Reshaping a minibinder against the stress protein CsbD

The starting design was a helical minibinder of 94 residues, set against the general stress protein CsbD from the Bacteroidota/Chlorobiota group. All structures and binding effects here are model predictions, and experiments might show something different.

Target: METTKKQKELFTIIGNWDLQAKQLKEKYSSLTDEDVKFESGKENELIKRLETRLNKKRDEVIHILKKSRVEKV

Starting binder: SLAMMRNIVSVIEDYLEEALSIVDPGSISYRELKAILNEFKREGVGISIKDAKKVYARLKKIGRRVKNNKDAATKVDYARDNVEDLILAKKAAQ

Predicted starting complex, target first:
Amino acid sequence: METTKKQKELFTIIGNWDLQAKQLKEKYSSLTDEDVKFESGKENELIKRLETRLNKKRDEVIHILKKSRVEKV
Amino acid sequence: SLAMMRNIVSVIEDYLEEALSIVDPGSISYRELKAILNEFKREGVGISIKDAKKVYARLKKIGRRVKNNKDAATKVDYARDNVEDLILAKKAAQ
């Protein structure tokens, strides 16, 4: 029986990551520039780092990231 | 990409199924969530941007209605975030 829910949901950078990272640091003052550094293709590493720094689960971090996006519907 | 949009739809369906497992089956919210789930099962990635925006608004309303059930409200909120992702992905593909 597979449980792939944690691995299934992805976060992909859409738009300006530099602006989104600035907004994250403003909201979560404990985050440093190093904490929000990101390379394309390394989204899971960013997510895992934020799990640790914010003491939150993967789904919580993914949805923090999705809600902080500059581009909205 | 088509693969990305298929993944997003699958994630939406998973969160909707989780919400349906928590919300009272006799409630209006259950019927509305089930209708949305069935819409995605029929349309898949073929759902129009217009219809996806309507789904976004419906999930926002349902989330407010179930706000006192924190677990259900969270799953509805996460489904809504992924509907936004789907809309953004469809716009990028235009």

The binder sat on its first and fourth helices. Helix 1 lay along the target's N-terminal loop, around K5, K8 and E9. Helix 4 crossed a target helix bearing H63, K66 and K67, offering aspartates to the lysines, then reached target I14 and the tail at V73. Each mutant was built on the best design so far, the template, and compared with it.

The first mutant combined D81E and N82E in helix 4. D81 had contacted target H63, K66 and K67, while N82 hydrogen-bonded to target E9 and K66. This binder was likely looser than the template. It settled differently, with E81 holding only H63 and E82 meeting H63 and K67. The longer side chains probably did not fit the original polar network.

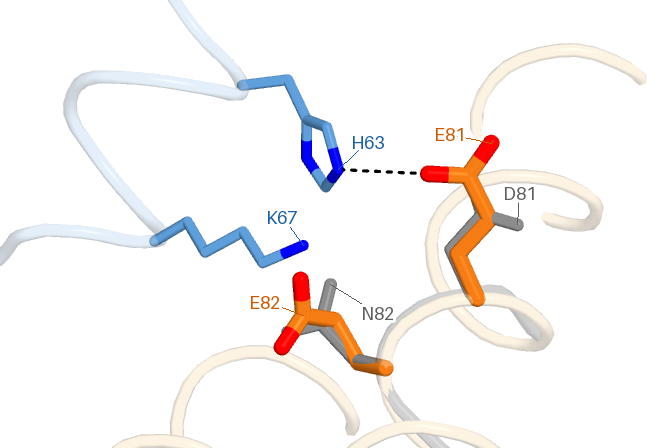
D81E and N82E near target H63 and K67, with old side chains gray, new ones orange and target residues blue. Here and below, any dashes link polar atoms that lie close in one sampled model; the discussion ignores those that don't recur across predictions.

N7F and V11K changed helix 1, where N7 had hydrogen-bonded to the backbone of target K8 and V11 had rested against target K8 and E9. According to the prediction, the pair made the binder far worse at holding the target. No reliable arrangement emerged. Phenylalanine cannot make that hydrogen bond, and the lysine may have been unwelcome beside a lysine-rich loop.

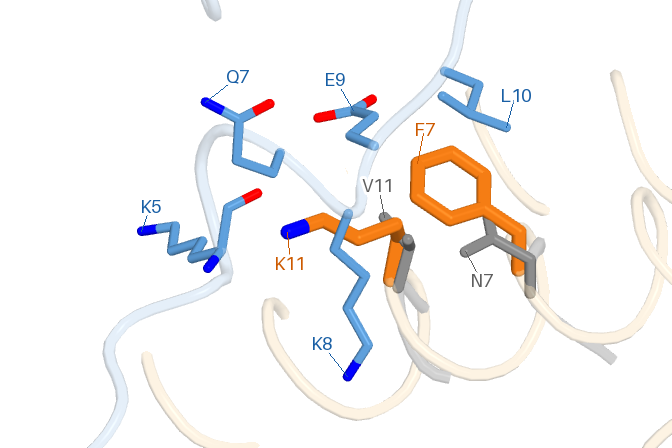
N7F and V11K beside target Q7, K8, E9 and L10.

S10N altered a serine hydrogen-bonded to target K8, and A89F an alanine in helix 4 with no lasting contact. The short version was likely much better binding, and this became the template. F89 lay against target T12 and I14, and N10 against target Q7. Binder M4 and N7 picked up target L10, while V11 and D14 released target K8. Either the added aromatic surface or the rearranged loop contacts could explain the gain.

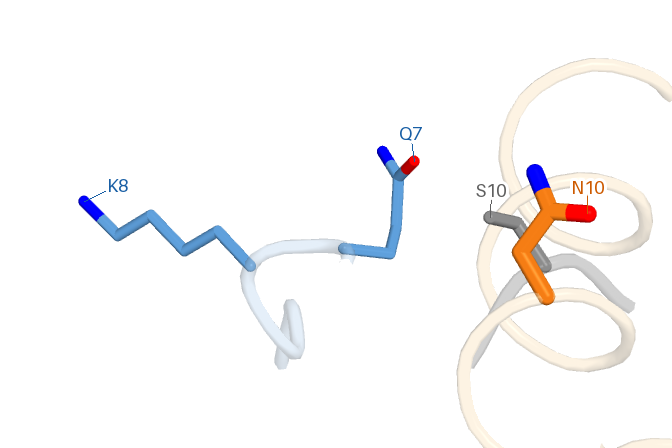
S10N with target Q7 and K8.

Y56V in helix 3 and A92M in helix 4 replaced residues that made no consistent target contact in this template. The predicted change was an increase in binding, and both were kept. V56 stayed clear of the interface, but M92 reached target I14, plausibly extending the nonpolar cover begun by F89. Some helix 4 contacts with target K66 and V73 dropped away.

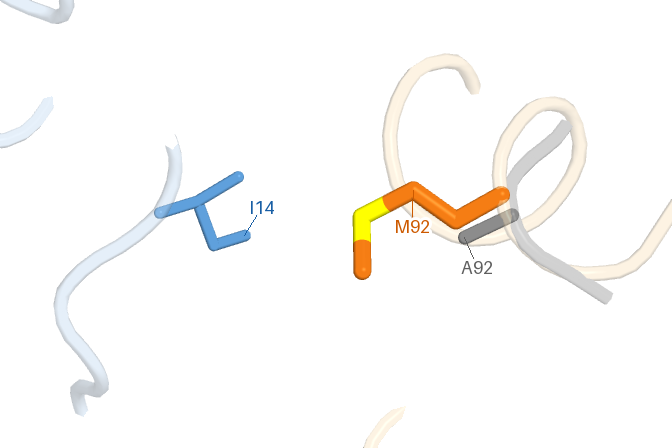
A92M with target I14.

N10T and D14E came next. N10 had touched target Q7, and D14 had leaned on target K6 and hydrogen-bonded to the Q7 backbone. The mutant was likely on par with the template, which stayed. Both new residues preserved those contacts, suggesting some latitude in side-chain shape here.

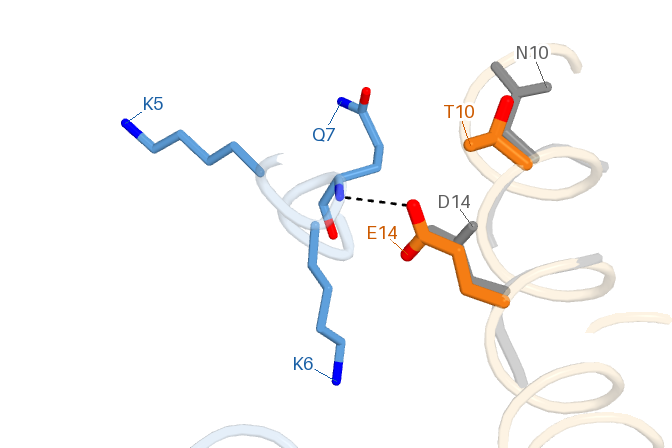
N10T and D14E beside target K5, K6 and Q7.

N10T was then paired with N82L, changing the contact with target Q7 and the asparagine bonded to target E9 and K66. The prediction had this binder holding the target far less well. It shifted position, T10 left Q7, and L82 lay against target H63 and K67. Since N10T had just been tolerated, suspicion fell on the leucine, whose side chain cannot hydrogen-bond.

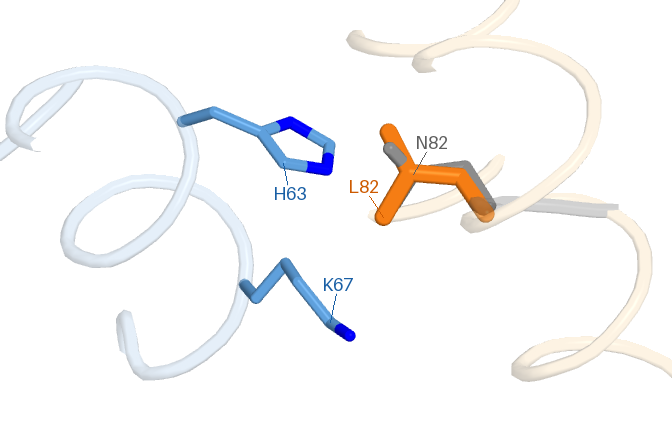
N82L near target H63 and K67.

Y78F and L88F were both in helix 4, where Y78 had rested on target D59 and H63, and L88 on target I14. In short, much weaker binding was expected. The complex had no dependable placement. The missing hydroxyl may have mattered on that polar surface, or the ring at 88 may have been too bulky.

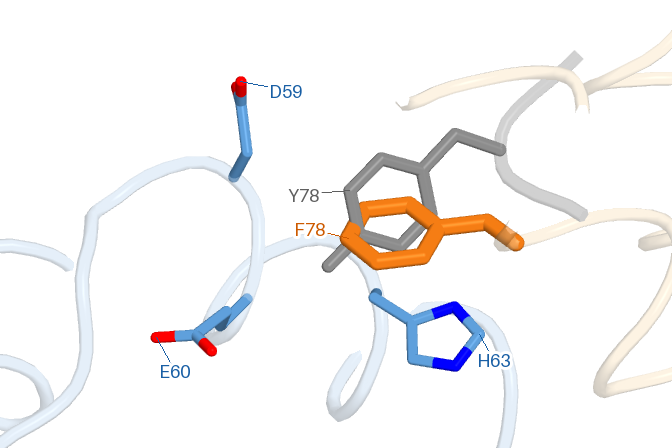
Y78F with target D59, E60 and H63.

I12A in helix 1 and E84V in helix 4 changed two residues then making no regular target contact. Computed binding went up, and the mutant became the template. A12 still touched nothing on the target, whereas V84 settled against target V73, as did binder I87. Binder Y15 gained a hydrogen bond to target H63, though N82 lost its bond to target E9. Valine probably suited the nonpolar V73 better than glutamate had.

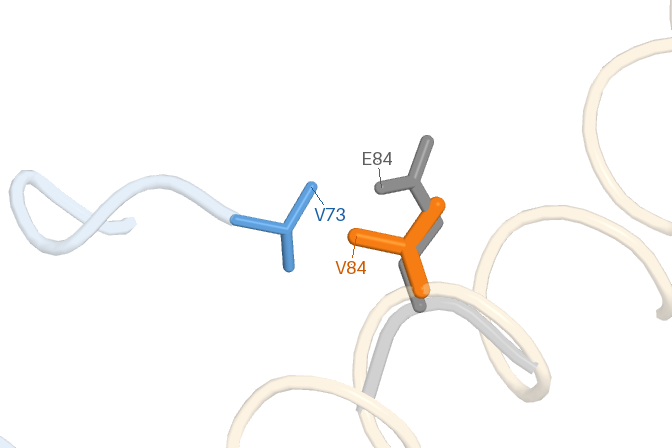
E84V with target V73.

Y78K and L88K put lysines where the binder had touched target D59 and H63, and target I14 and E71. This binder was likely far looser than the template, and no credible complex formed. Despite the nearby acids, trading two packing residues for positive charges probably sat badly with such a basic target.

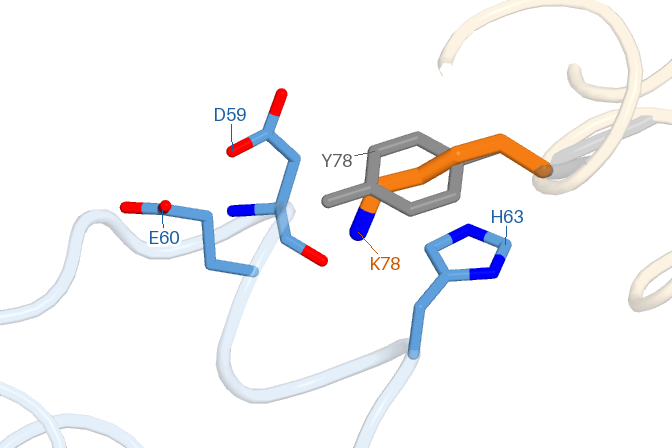
Y78K with target D59, E60 and H63.

D85E lengthened an aspartate that lay against target K66 and formed a salt bridge with target R69, while L88V shortened the leucine on target I14 and E71. By the prediction, the pair greatly weakened the binder's hold. E85 retained both contacts, but V88 only grazed target I14, R69 and V73. Lost reach at 88 seemed the likelier cause.

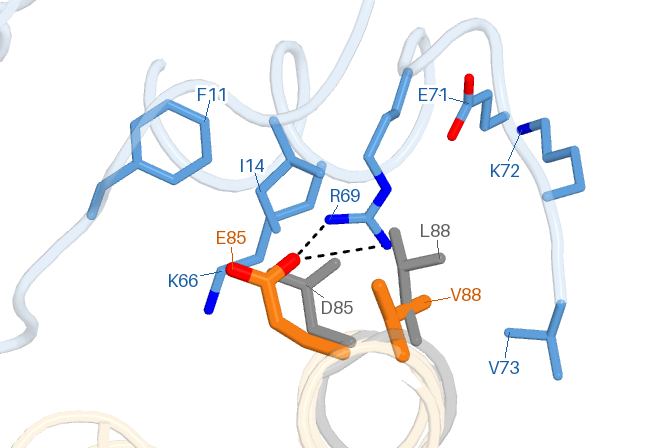
D85E and L88V among target I14, K66, R69, E71 and V73.

E13K changed a helix 1 residue off the interface, and D14N neutralized the aspartate on target K6 and Q7. The upshot was likely no change in binding, so the template stood. K13 found no partner and N14 merely brushed K6 and Q7, suggesting that the aspartate's contacts contributed little.

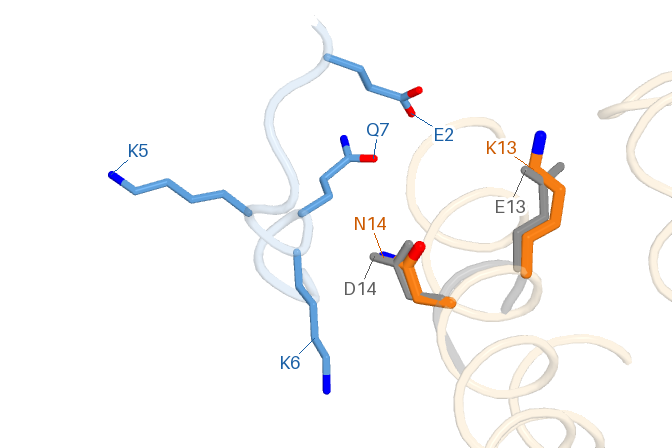
E13K and D14N near target K5, K6 and Q7.

V11M and V84E replaced two valines, one against target Q7 and E9, the other against target V73. Predicted binding fell sharply, leaving no trustworthy structure. Restoring glutamate presumably undid the nonpolar contact at V73, but methionine may also have crowded the loop.

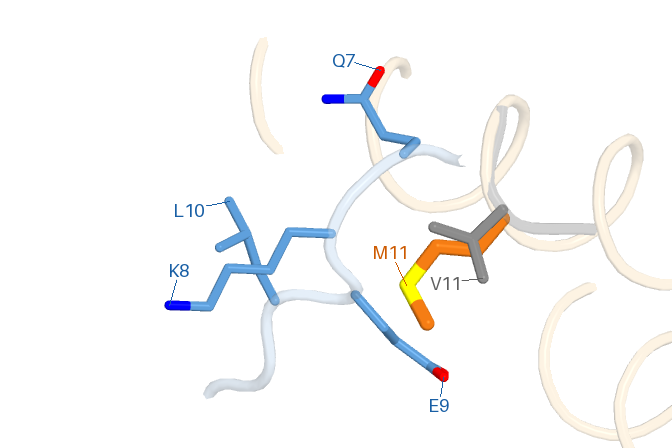
V11M beside target Q7, K8, E9 and L10.

Y15E replaced the tyrosine that touched and hydrogen-bonded to target E9 and H63, and L88E the leucine on target I14 and E71. The mutant was likely much looser than the template, with no well-defined binding mode. Each glutamate would have faced a target glutamate, so repulsion may have compounded the lost packing.

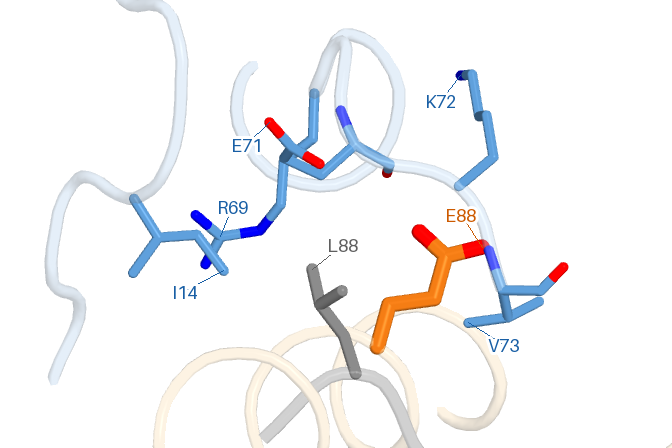
L88E with target I14, R69, E71 and V73.

D14N returned alongside K91R, changing the aspartate on target K6 and Q7 and a helix 4 lysine that skimmed target V73. According to the prediction, the binder was no better or worse, and neither mutation was kept. R91 hydrogen-bonded to the backbone of target K72 and lay on V73. Losses may have offset this, since N14 hardly reached the loop and binder L88 left target I14.

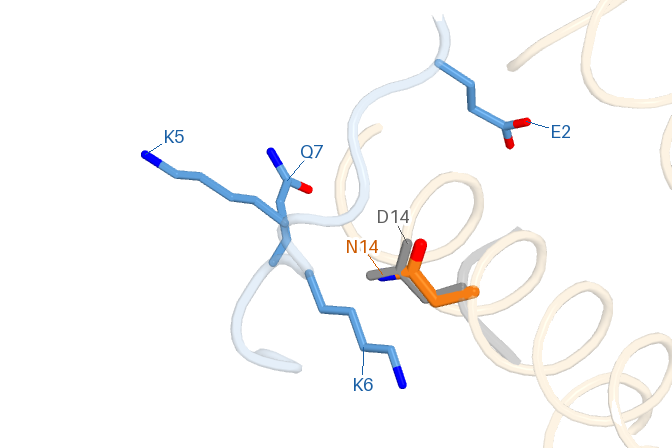
D14N near target K5, K6 and Q7.

Y78L and D85L placed leucines where the binder had met target D59 and H63, and target K66 and R69. The short answer was likely far worse binding. The binder could not be placed with confidence. Leucine cannot pair with R69, and it may have been a poor substitute for the tyrosine ring.

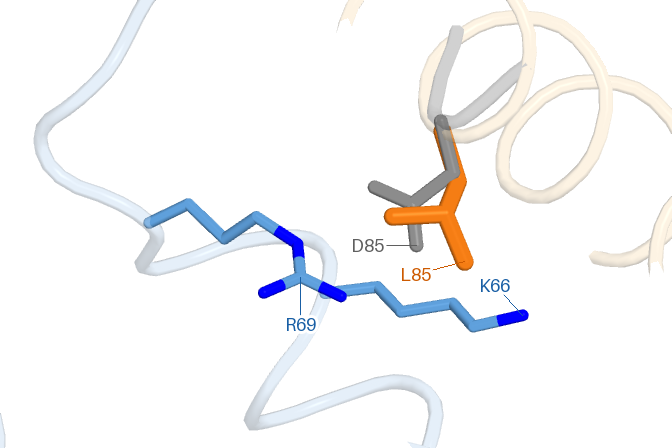
D85L with target K66 and R69.

K41R altered a helix 2 residue away from the target, and D77E the aspartate salt-bridged to target K67. The predicted change in binding was essentially none, and the template remained. R41 made no contact and E77 kept the bridge, so either acid apparently served.

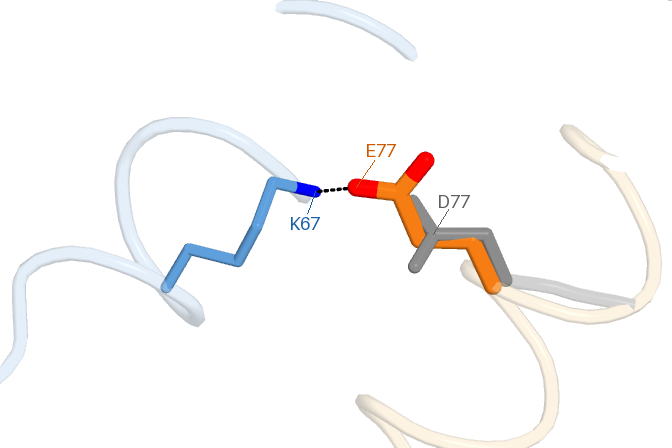
D77E with target K67.

Y15H changed the tyrosine bonded to target E9 and H63, and N82Q the asparagine bonded to target K66. This binder was likely looser than the template. H15 scarcely reached either partner, while Q82 kept its bond and touched H63, although binder D81 slipped off K66. The shorter reach of histidine was a plausible cause.

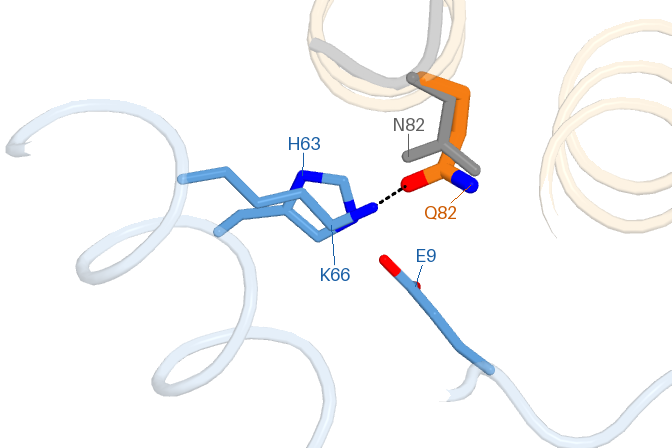
N82Q with target E9, H63 and K66.

The best design overall carried S10N, I12A, Y56V, E84V, A89F and A92M. It was predicted to bind far better than the start, with a confidently modelled interface.

Final binder: SLAMMRNIVNVAEDYLEEALSIVDPGSISYRELKAILNEFKREGVGISIKDAKKVVARLKKIGRRVKNNKDAATKVDYARDNVVDLILFKKMAQ

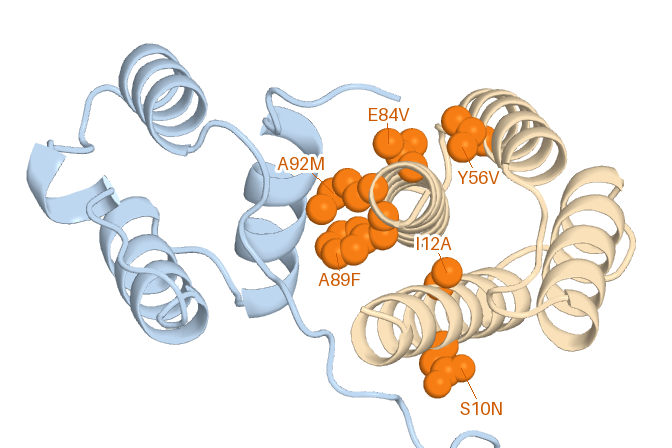
The final complex, with the target pale blue, the binder pale orange and side chains that differ from the start as orange spheres.

For this target, the predictions favor a helix 4 that is polar in its middle and nonpolar toward its end. Acids at binder positions 77, 81 and 85 meet target K66, K67 and R69, with a short amide at 82 and tyrosine at 78 against target D59 and H63. Beyond them, V84 and I87 cover target V73, while L88, F89 and M92 gather around target I14. On helix 1, the favored residues are N7 for the target's loop backbone, a compact V11, and Y15 spanning target E9 and H63. Positions 10 and 14 appear more forgiving.

The predictions argue against charge at 84 or 88, resizing L88, removing the acid at 85, or replacing Y15, Y78 or N82. Because every mutation came with a partner, these preferences remain inferences from pairs.